The target is human Neuralized-like protein 4 (NEURL4), or the portion of it with this sequence: TLEFLENHGKNILLSNGNRTATRVASYNQGIVVINQPLVPQLLVQVRIDFLNRQWTSSLVLGVITCAPERLNFPASACALKRAAWLLRGRGVFHNGLKICEKFGPNLDTCPEGTILGLRLDSSGGLHLHVNGVDQGVAVPDVPQPCHALVDLYGQCEQVTIVNP

The site is built mostly from loops, with contributions from strands and a helix. It offers aromatic side chains (Tyr27, Trp55, Phe93, Tyr153), small polar ones (Thr56, Ser76) and positive charges (Lys81, Arg88).

The first parent sequence is an 82-residue helical minibinder: SPEEIVEEVKKLIEEAIELAMKGDLTKAVELLQKALDLVNKLGDTELQKAVDDALKAIDNGDPWLAELILDEALELAEEKSE

Backbone model:
């Protein structure tokens, strides 16, 4: 069963059998990681449950390839300088550097109720899904094993893992 | 004392980041300018550059980049005060 790991950002409270993550303070310290690595045919989906529009930016979504159980998370996902591929706004980032200016929809504009999904294809390509629609390959060759990561940043205060 | 100045700089930077993330860029810049004045008194060239770069990021419409720069600078400042 997919759950968020108990090792998470300092401002996160897990609930709903560790399938719901809530950021309970500030705008950052909200990194959560899915407990199982991505494999071909596994679609990890989260629903945006609650947004606070007082902040100007929203969640970050992506993968890490290092072991997440004992990782010290920085205040925000984009400060990860090793083993991270991240989607923020419309950009794709690798280890803190933007590698694609524009991929898919702008995550900063996704409303409450949006279901965001990540999966690997058979070639190791990372796909973003939005409300069930495959947006294509964001990253062509992600090393395995990797784990899905959500940073409940800024506007995004609650997400829940949902079944496909 | 230098330690007290560093603590005041950290408070100003933390408050400025929160304001910038809420979109109050005018107030955020005011606080970062105060922080820069204090950092200049310290003579800490790394922290000077970080605050300057953060101000430039806000001026260019990228307060998220400013947050990233400043969070890294605060971590370095804490290492020096230990």
């Amino acid at each position: 069963t997919l759950e968020f790991l108990e090792n998470h950002g300092k401002n996160i409270l897990l609930s709903n059998g560790n399938r719901t993550a809530t950021r309970v303070a500030s705008y950052n310290q909200g990194i959560v990681v899915i407990n199982q690595p991505l494999v071909p045919q596994l679609l990890v989906q989260v629903r945006i449950d609650f947004l606070n529009r007082q902040w100007t930016s929203s969640l970050v979504l992506g993968v890490i390839t290092c072991a997440p159980e004992r990782l010290n998370f920085p205040a925000s996902a984009c400060a990860l300088k090793r083993a991270a591929w991240l989607l923020r706004g419309r950009g794709v980032f690798h280890n803190g550097l933007k590698i694609c200016e524009k991929f898919g929809p702008n995550l900063d504009t996704c409303p409450e109720g949006t279901i965001l999904g990540l999966r690997l294809d058979s070639s190791g390509g990372l796909h973003l899904h939005v409300n069930g629609v495959d947006q294509g390959v964001a990253v062509p060759d992600v090393p395995q094993p990797c784990h899905a990561l959500v940073d409940l940043y800024g506007q995004c205060e609650q997400v829940t893992i949902v079944n496909p | 004392s230098p330690e007290e100045i560093v603590e005041e700089v950290k408070k100003l930077i933390e408050e400025a980041i929160e304001l910038a993330m809420k979109g109050d860029l005018t107030k955020a810049v005011e606080l970062l300018q105060k922080a820069l004045d204090l950092v200049n008194k310290l003579g800490d060239t790394e922290l000077q550059k970080a605050v300057d770069d953060a101000l430039k990021a806000i001026d260019n419409g990228d307060p998220w980049l400013a947050e990233l720069i400043l969070d890294e600078a605060l971590e370095l400042a804490e290492e020096k005060s230990e």

All structures and effects here come from comparing predicted complexes, and none is measured.

## Trial 1

What happens when the binder takes Val6→Ile and Glu18→Trp in helix 1, with Asn60→Lys in helix 3?

Result: Computed binding stays equally poor. Neither design finds a reliable placement on the target, so the parent sequence stands.

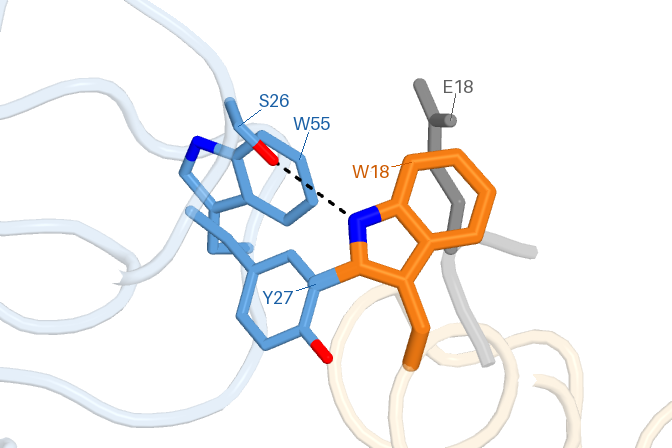
Glu18→Trp, with the old side chain gray, the new one orange, and target Ser26, Tyr27 and Trp55 blue. Throughout, dashed lines are the polar contacts of just the one model drawn; the text goes by what most predictions agree on, which may be fewer bonds.

## Trial 2

Does Leu65→Tyr, in helix 4, make a difference?

Result: The calculation finds it just as poor. There are still no trustworthy contacts to interpret, and the edit is dropped.

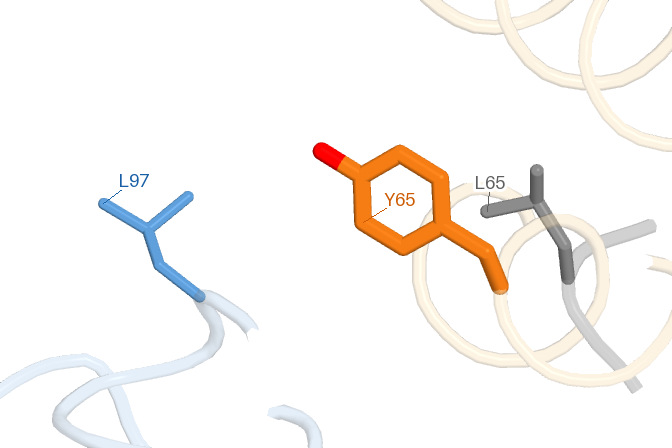
Leu65→Tyr with target Leu97.

## Trial 3

What about Lys22→Tyr, in helix 1?

Result: Computed binding goes up sharply. The binder now has a well-defined placement, with its Tyr22 against target Gln54 and Trp55. The ring plausibly gives this loop a broad surface to rest on, though that need not be the only way to settle the complex. The edit is kept.

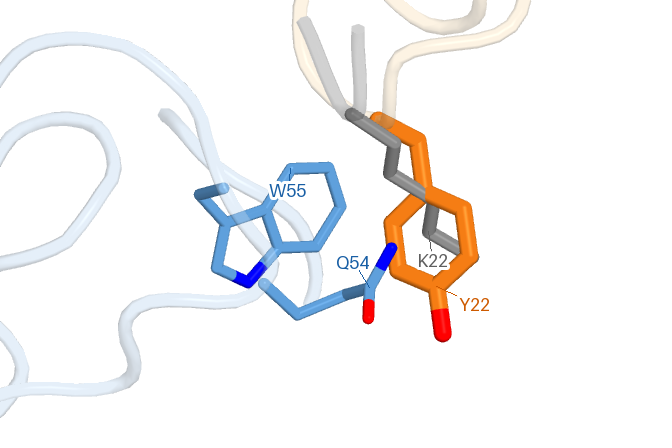
Lys22→Tyr with target Gln54 and Trp55.

## Trial 4

How do Glu18→Leu and Met21→Glu in helix 1 fare alongside Pro63→Asn in helix 4?

Result: They are predicted to be very harmful, and the placement becomes uncertain. In the parent sequence, which stays, Glu18 hydrogen-bonds to target Ser26 and Pro63 rests on target Thr56. Binder Met21 lies among target Tyr27, Trp55, Thr56 and Tyr153. A charge in that aromatic pocket is probably costly, but the edits are not tested separately.

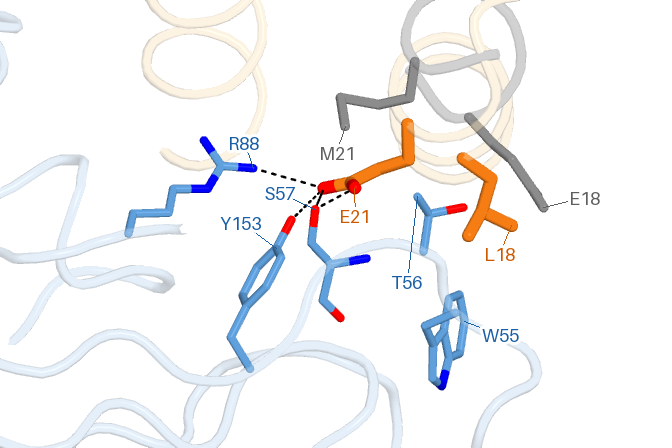
Met21→Glu and Glu18→Leu, the old binder overlaid on the new placement, with target Trp55, Thr56, Ser57, Arg88 and Tyr153.

## Trial 5

Where do Val9→Leu and Tyr22→Lys in helix 1, plus Leu25→Lys in helix 2, take the design?

Result: The set is predicted to improve binding greatly and gives the new parent sequence. The restored Lys22 touches target Trp55 but not Gln54. Binder Ala20 gains a backbone hydrogen bond to target Thr56, and Met21 reaches target Ser57.

Only Leu9 and Lys25 now differ from the start, so tyrosine at 22 is not essential. Neither contacts the target consistently, which suggests an indirect effect, perhaps on how the helices sit together.

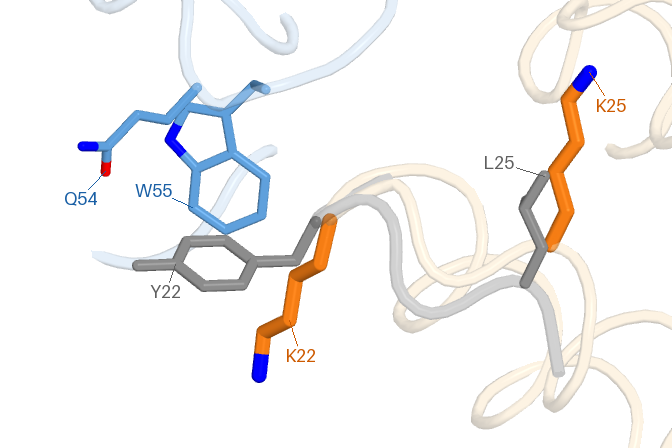
Tyr22→Lys and Leu25→Lys with target Gln54 and Trp55.

## Trial 6

What follows from Glu18→Tyr in helix 1 and Glu72→Gln in helix 4?

Result: Computed binding hardly moves. Tyr18 keeps the contact with target Tyr27 and adds Trp55. Gln72, being uncharged, gives up the salt bridge to target Lys81 and only grazes it, while binder Met21 leaves target Ser57. Neither edit is kept.

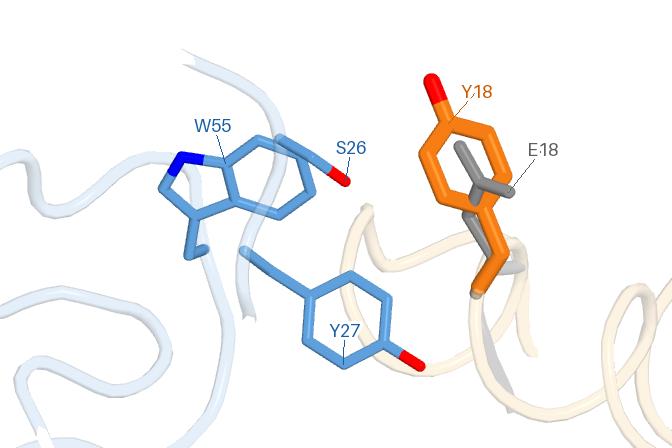
Glu18→Tyr with target Ser26, Tyr27 and Trp55.

## Trial 7

And Glu18→Tyr alone?

Result: It is predicted to be harmless, with no real benefit. The ring again meets target Tyr27 and Trp55, but binder Ala20, Met21 and Leu68 lose contacts with target Thr56, Ser57 and Phe93, respectively. Since the outcome is similar with Glu72 or Gln72, that salt bridge seems dispensable here. The parent sequence is unchanged.

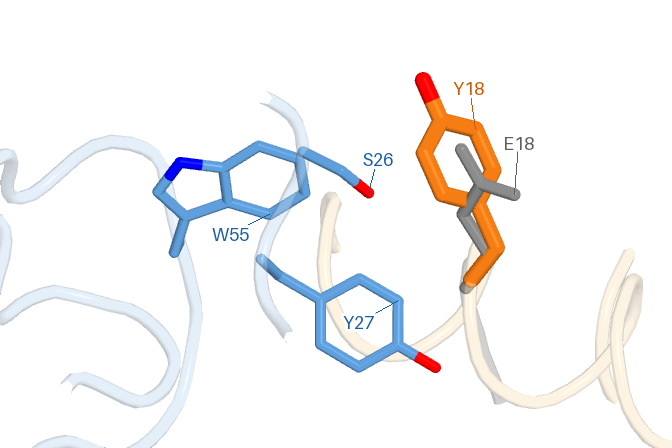
Glu18→Tyr with target Ser26, Tyr27 and Trp55.

## Trial 8

How does the design respond to Glu18→Phe and Met21→Asn in helix 1, with Trp64→Glu in helix 4?

Result: Computed binding goes down steeply, and no dependable complex emerges. In the parent sequence, Trp64 spans target Val60, Cys78, Leu86, Arg88, Phe93 and Tyr153, a largely nonpolar surface that glutamate would cover poorly. Asn21 likewise puts a short polar group where methionine meets aromatic rings. Either loss could explain the drop, and Phe18 cannot be cleared. All are discarded.

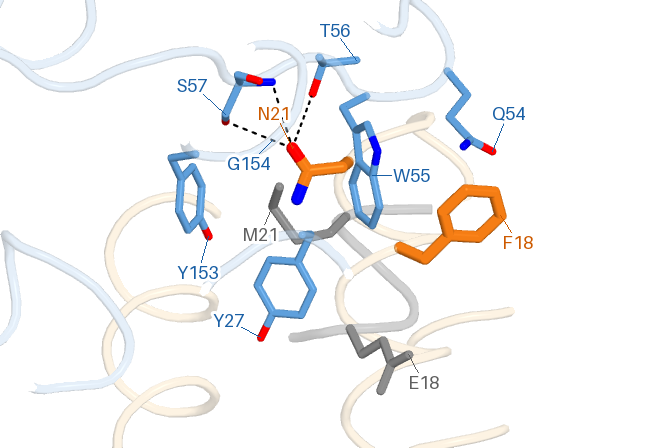
Met21→Asn and Glu18→Phe with target Tyr27, Trp55, Thr56, Tyr153 and their neighbors.

## Trial 9

What comes of Val6→Ile and Glu18→Trp in helix 1, Leu47→Phe in helix 3 and Leu65→Met in helix 4?

Result: The calculation slightly favors the combination, and it is carried forward. Where Leu65 only brushes target Arg88 and Phe93, the flexible Met65 settles against Phe93. Trp18 lies on target Tyr27, as glutamate does, while Ile6 and Phe47 make no lasting target contact. Binder Ala20 loses its bond to target Thr56, and Met21 its contact with target Ser57. Closer packing at 65 may contribute, but no single edit can claim the gain.

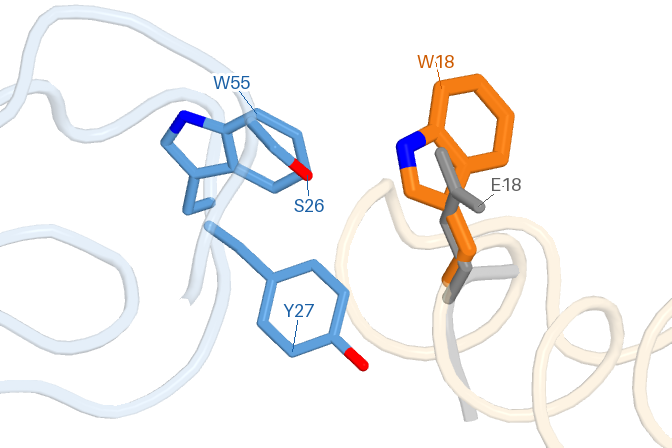
Glu18→Trp with target Ser26, Tyr27 and Trp55.

## Trial 10

What if Trp18→Met and Lys22→Ser in helix 1 accompany Glu67→Tyr in helix 4?

Result: They are predicted to impair binding severely, leaving no clear placement, and are dropped. In the parent sequence, Glu67 hydrogen-bonds to target Ser76 and Tyr153 and touches Cys78. A bulky tyrosine probably cannot reproduce the carboxylate's bonds to those hydroxyls. Smaller side chains at 18 and 22 may also give up packing against target Tyr27 and Trp55, so the cause remains open.

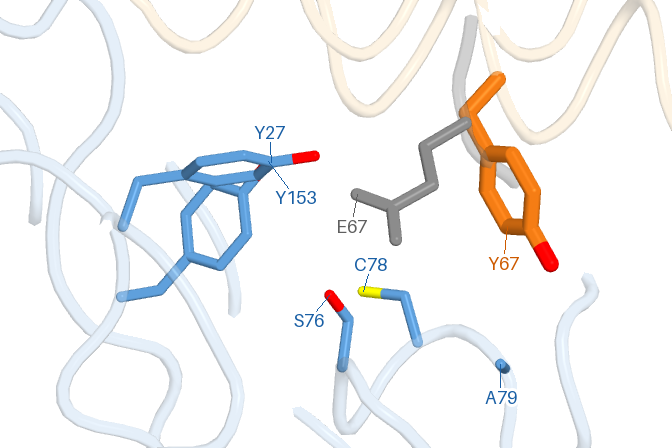
Glu67→Tyr with target Tyr27, Ser76, Cys78, Ala79 and Tyr153.

## Trial 11

Do Leu9→Ile in helix 1, Asn60→Thr in helix 3 and Met65→Tyr in helix 4 shift anything?

Result: Predicted binding stays about level. Tyr65 keeps the contact with target Phe93 and adds Lys98, while positions 9 and 60 remain off the interface. Binder Ala20 gains a backbone hydrogen bond to target Thr56 as Met21 loses one. Extra contact brings no clear benefit, and the parent sequence stands.

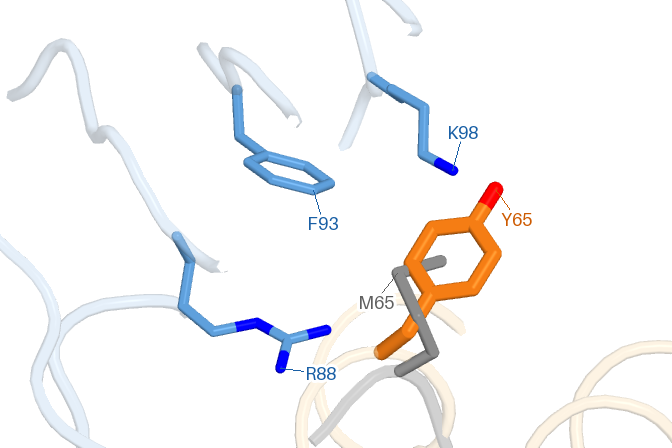
Met65→Tyr with target Arg88, Phe93 and Lys98.

## Trial 12

How about Leu9→Ile with Asn60→Lys?

Result: The pair is predicted to be neutral and is not kept. Neither position engages the target consistently before or after, and the interface contacts are unchanged.

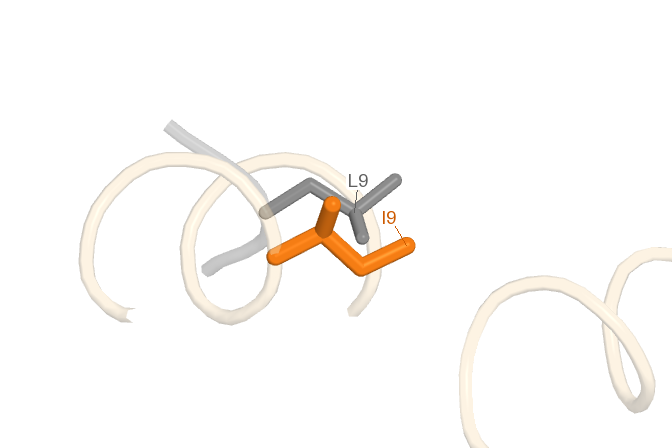
Leu9→Ile, with no target residue near enough to draw.

## Trial 13

What does Asn60→His do together with Leu9→Ile and Met65→Tyr?

Result: The calculation has no real preference, so the parent sequence remains. Tyr65 again lies against target Phe93 and Lys98, and histidine at 60, like threonine, finds no steady partner on the target.

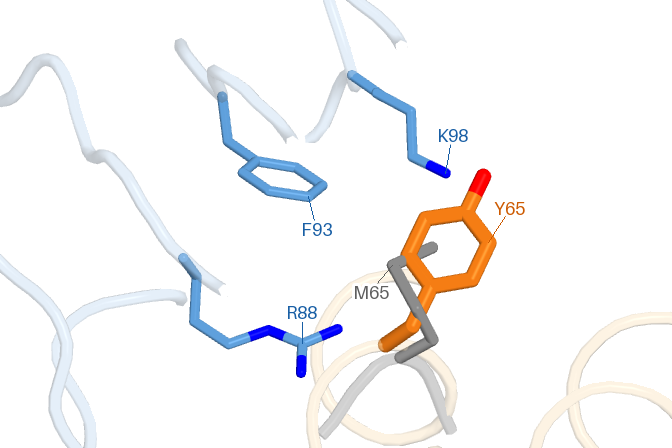
Met65→Tyr with target Arg88, Phe93 and Lys98.

## Trial 14

And if Met65→His joins Leu9→Ile and Asn60→Lys?

Result: Computed binding is about the same, and the edits are not adopted. His65 loses target Phe93 and only skims Arg88. Binder Trp64 gains contact with target Leu86, while Glu72 touches target Lys81 without a salt bridge. Compared with trial 12, this suggests that packing between position 65 and target Phe93 matters little.

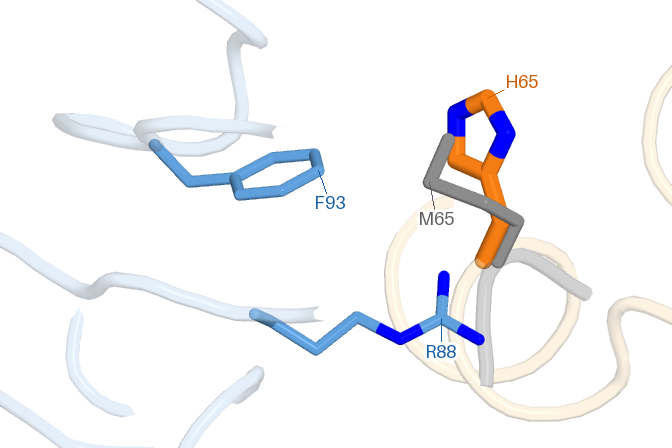
Met65→His with target Arg88 and Phe93.

## What the predictions favor

The best design, from trial 9, is predicted to bind far better than the start: SPEEIIEELKKLIEEAIWLAMKGDKTKAVELLQKALDLVNKLGDTEFQKAVDDALKAIDNGDPWMAELILDEALELAEEKSE

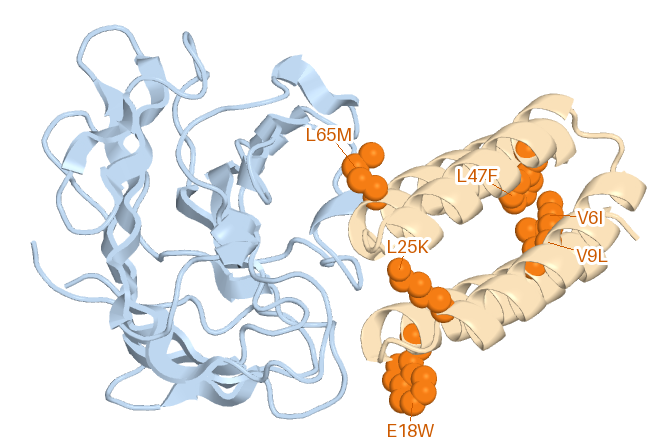
The final complex, with the target pale blue, the binder pale orange and side chains that differ from the start as orange spheres.

Binder helices 1 and 4 carry the modelled interface. The predictions favor a nonpolar Met21 among target Tyr27, Trp55 and Tyr153, with its backbone bonded to Thr56. They also favor a large aromatic Trp64 on the patch around target Val60 and Phe93, and a hydrogen-bond acceptor, Glu67, facing target Ser76 and Tyr153.

Around these, binder Ile17 and Trp18 cover target Tyr27, Pro63 meets target Thr56, and Leu68 lies against target Cys78 and Phe93. Acidic side chains match the positive charges: binder Asp62 pairs with target Arg88, and Asp71, Glu72 and Glu75 with target Lys81. Away from the interface, Leu9 and Lys25 are favored as a pair.

Binder positions 18, 60, 65 and 72 tolerate some variation. The calculation disfavors designs with polar or charged replacements at 21 and 64, or a bulky ring at 67, although each warning rests on edits made in combination.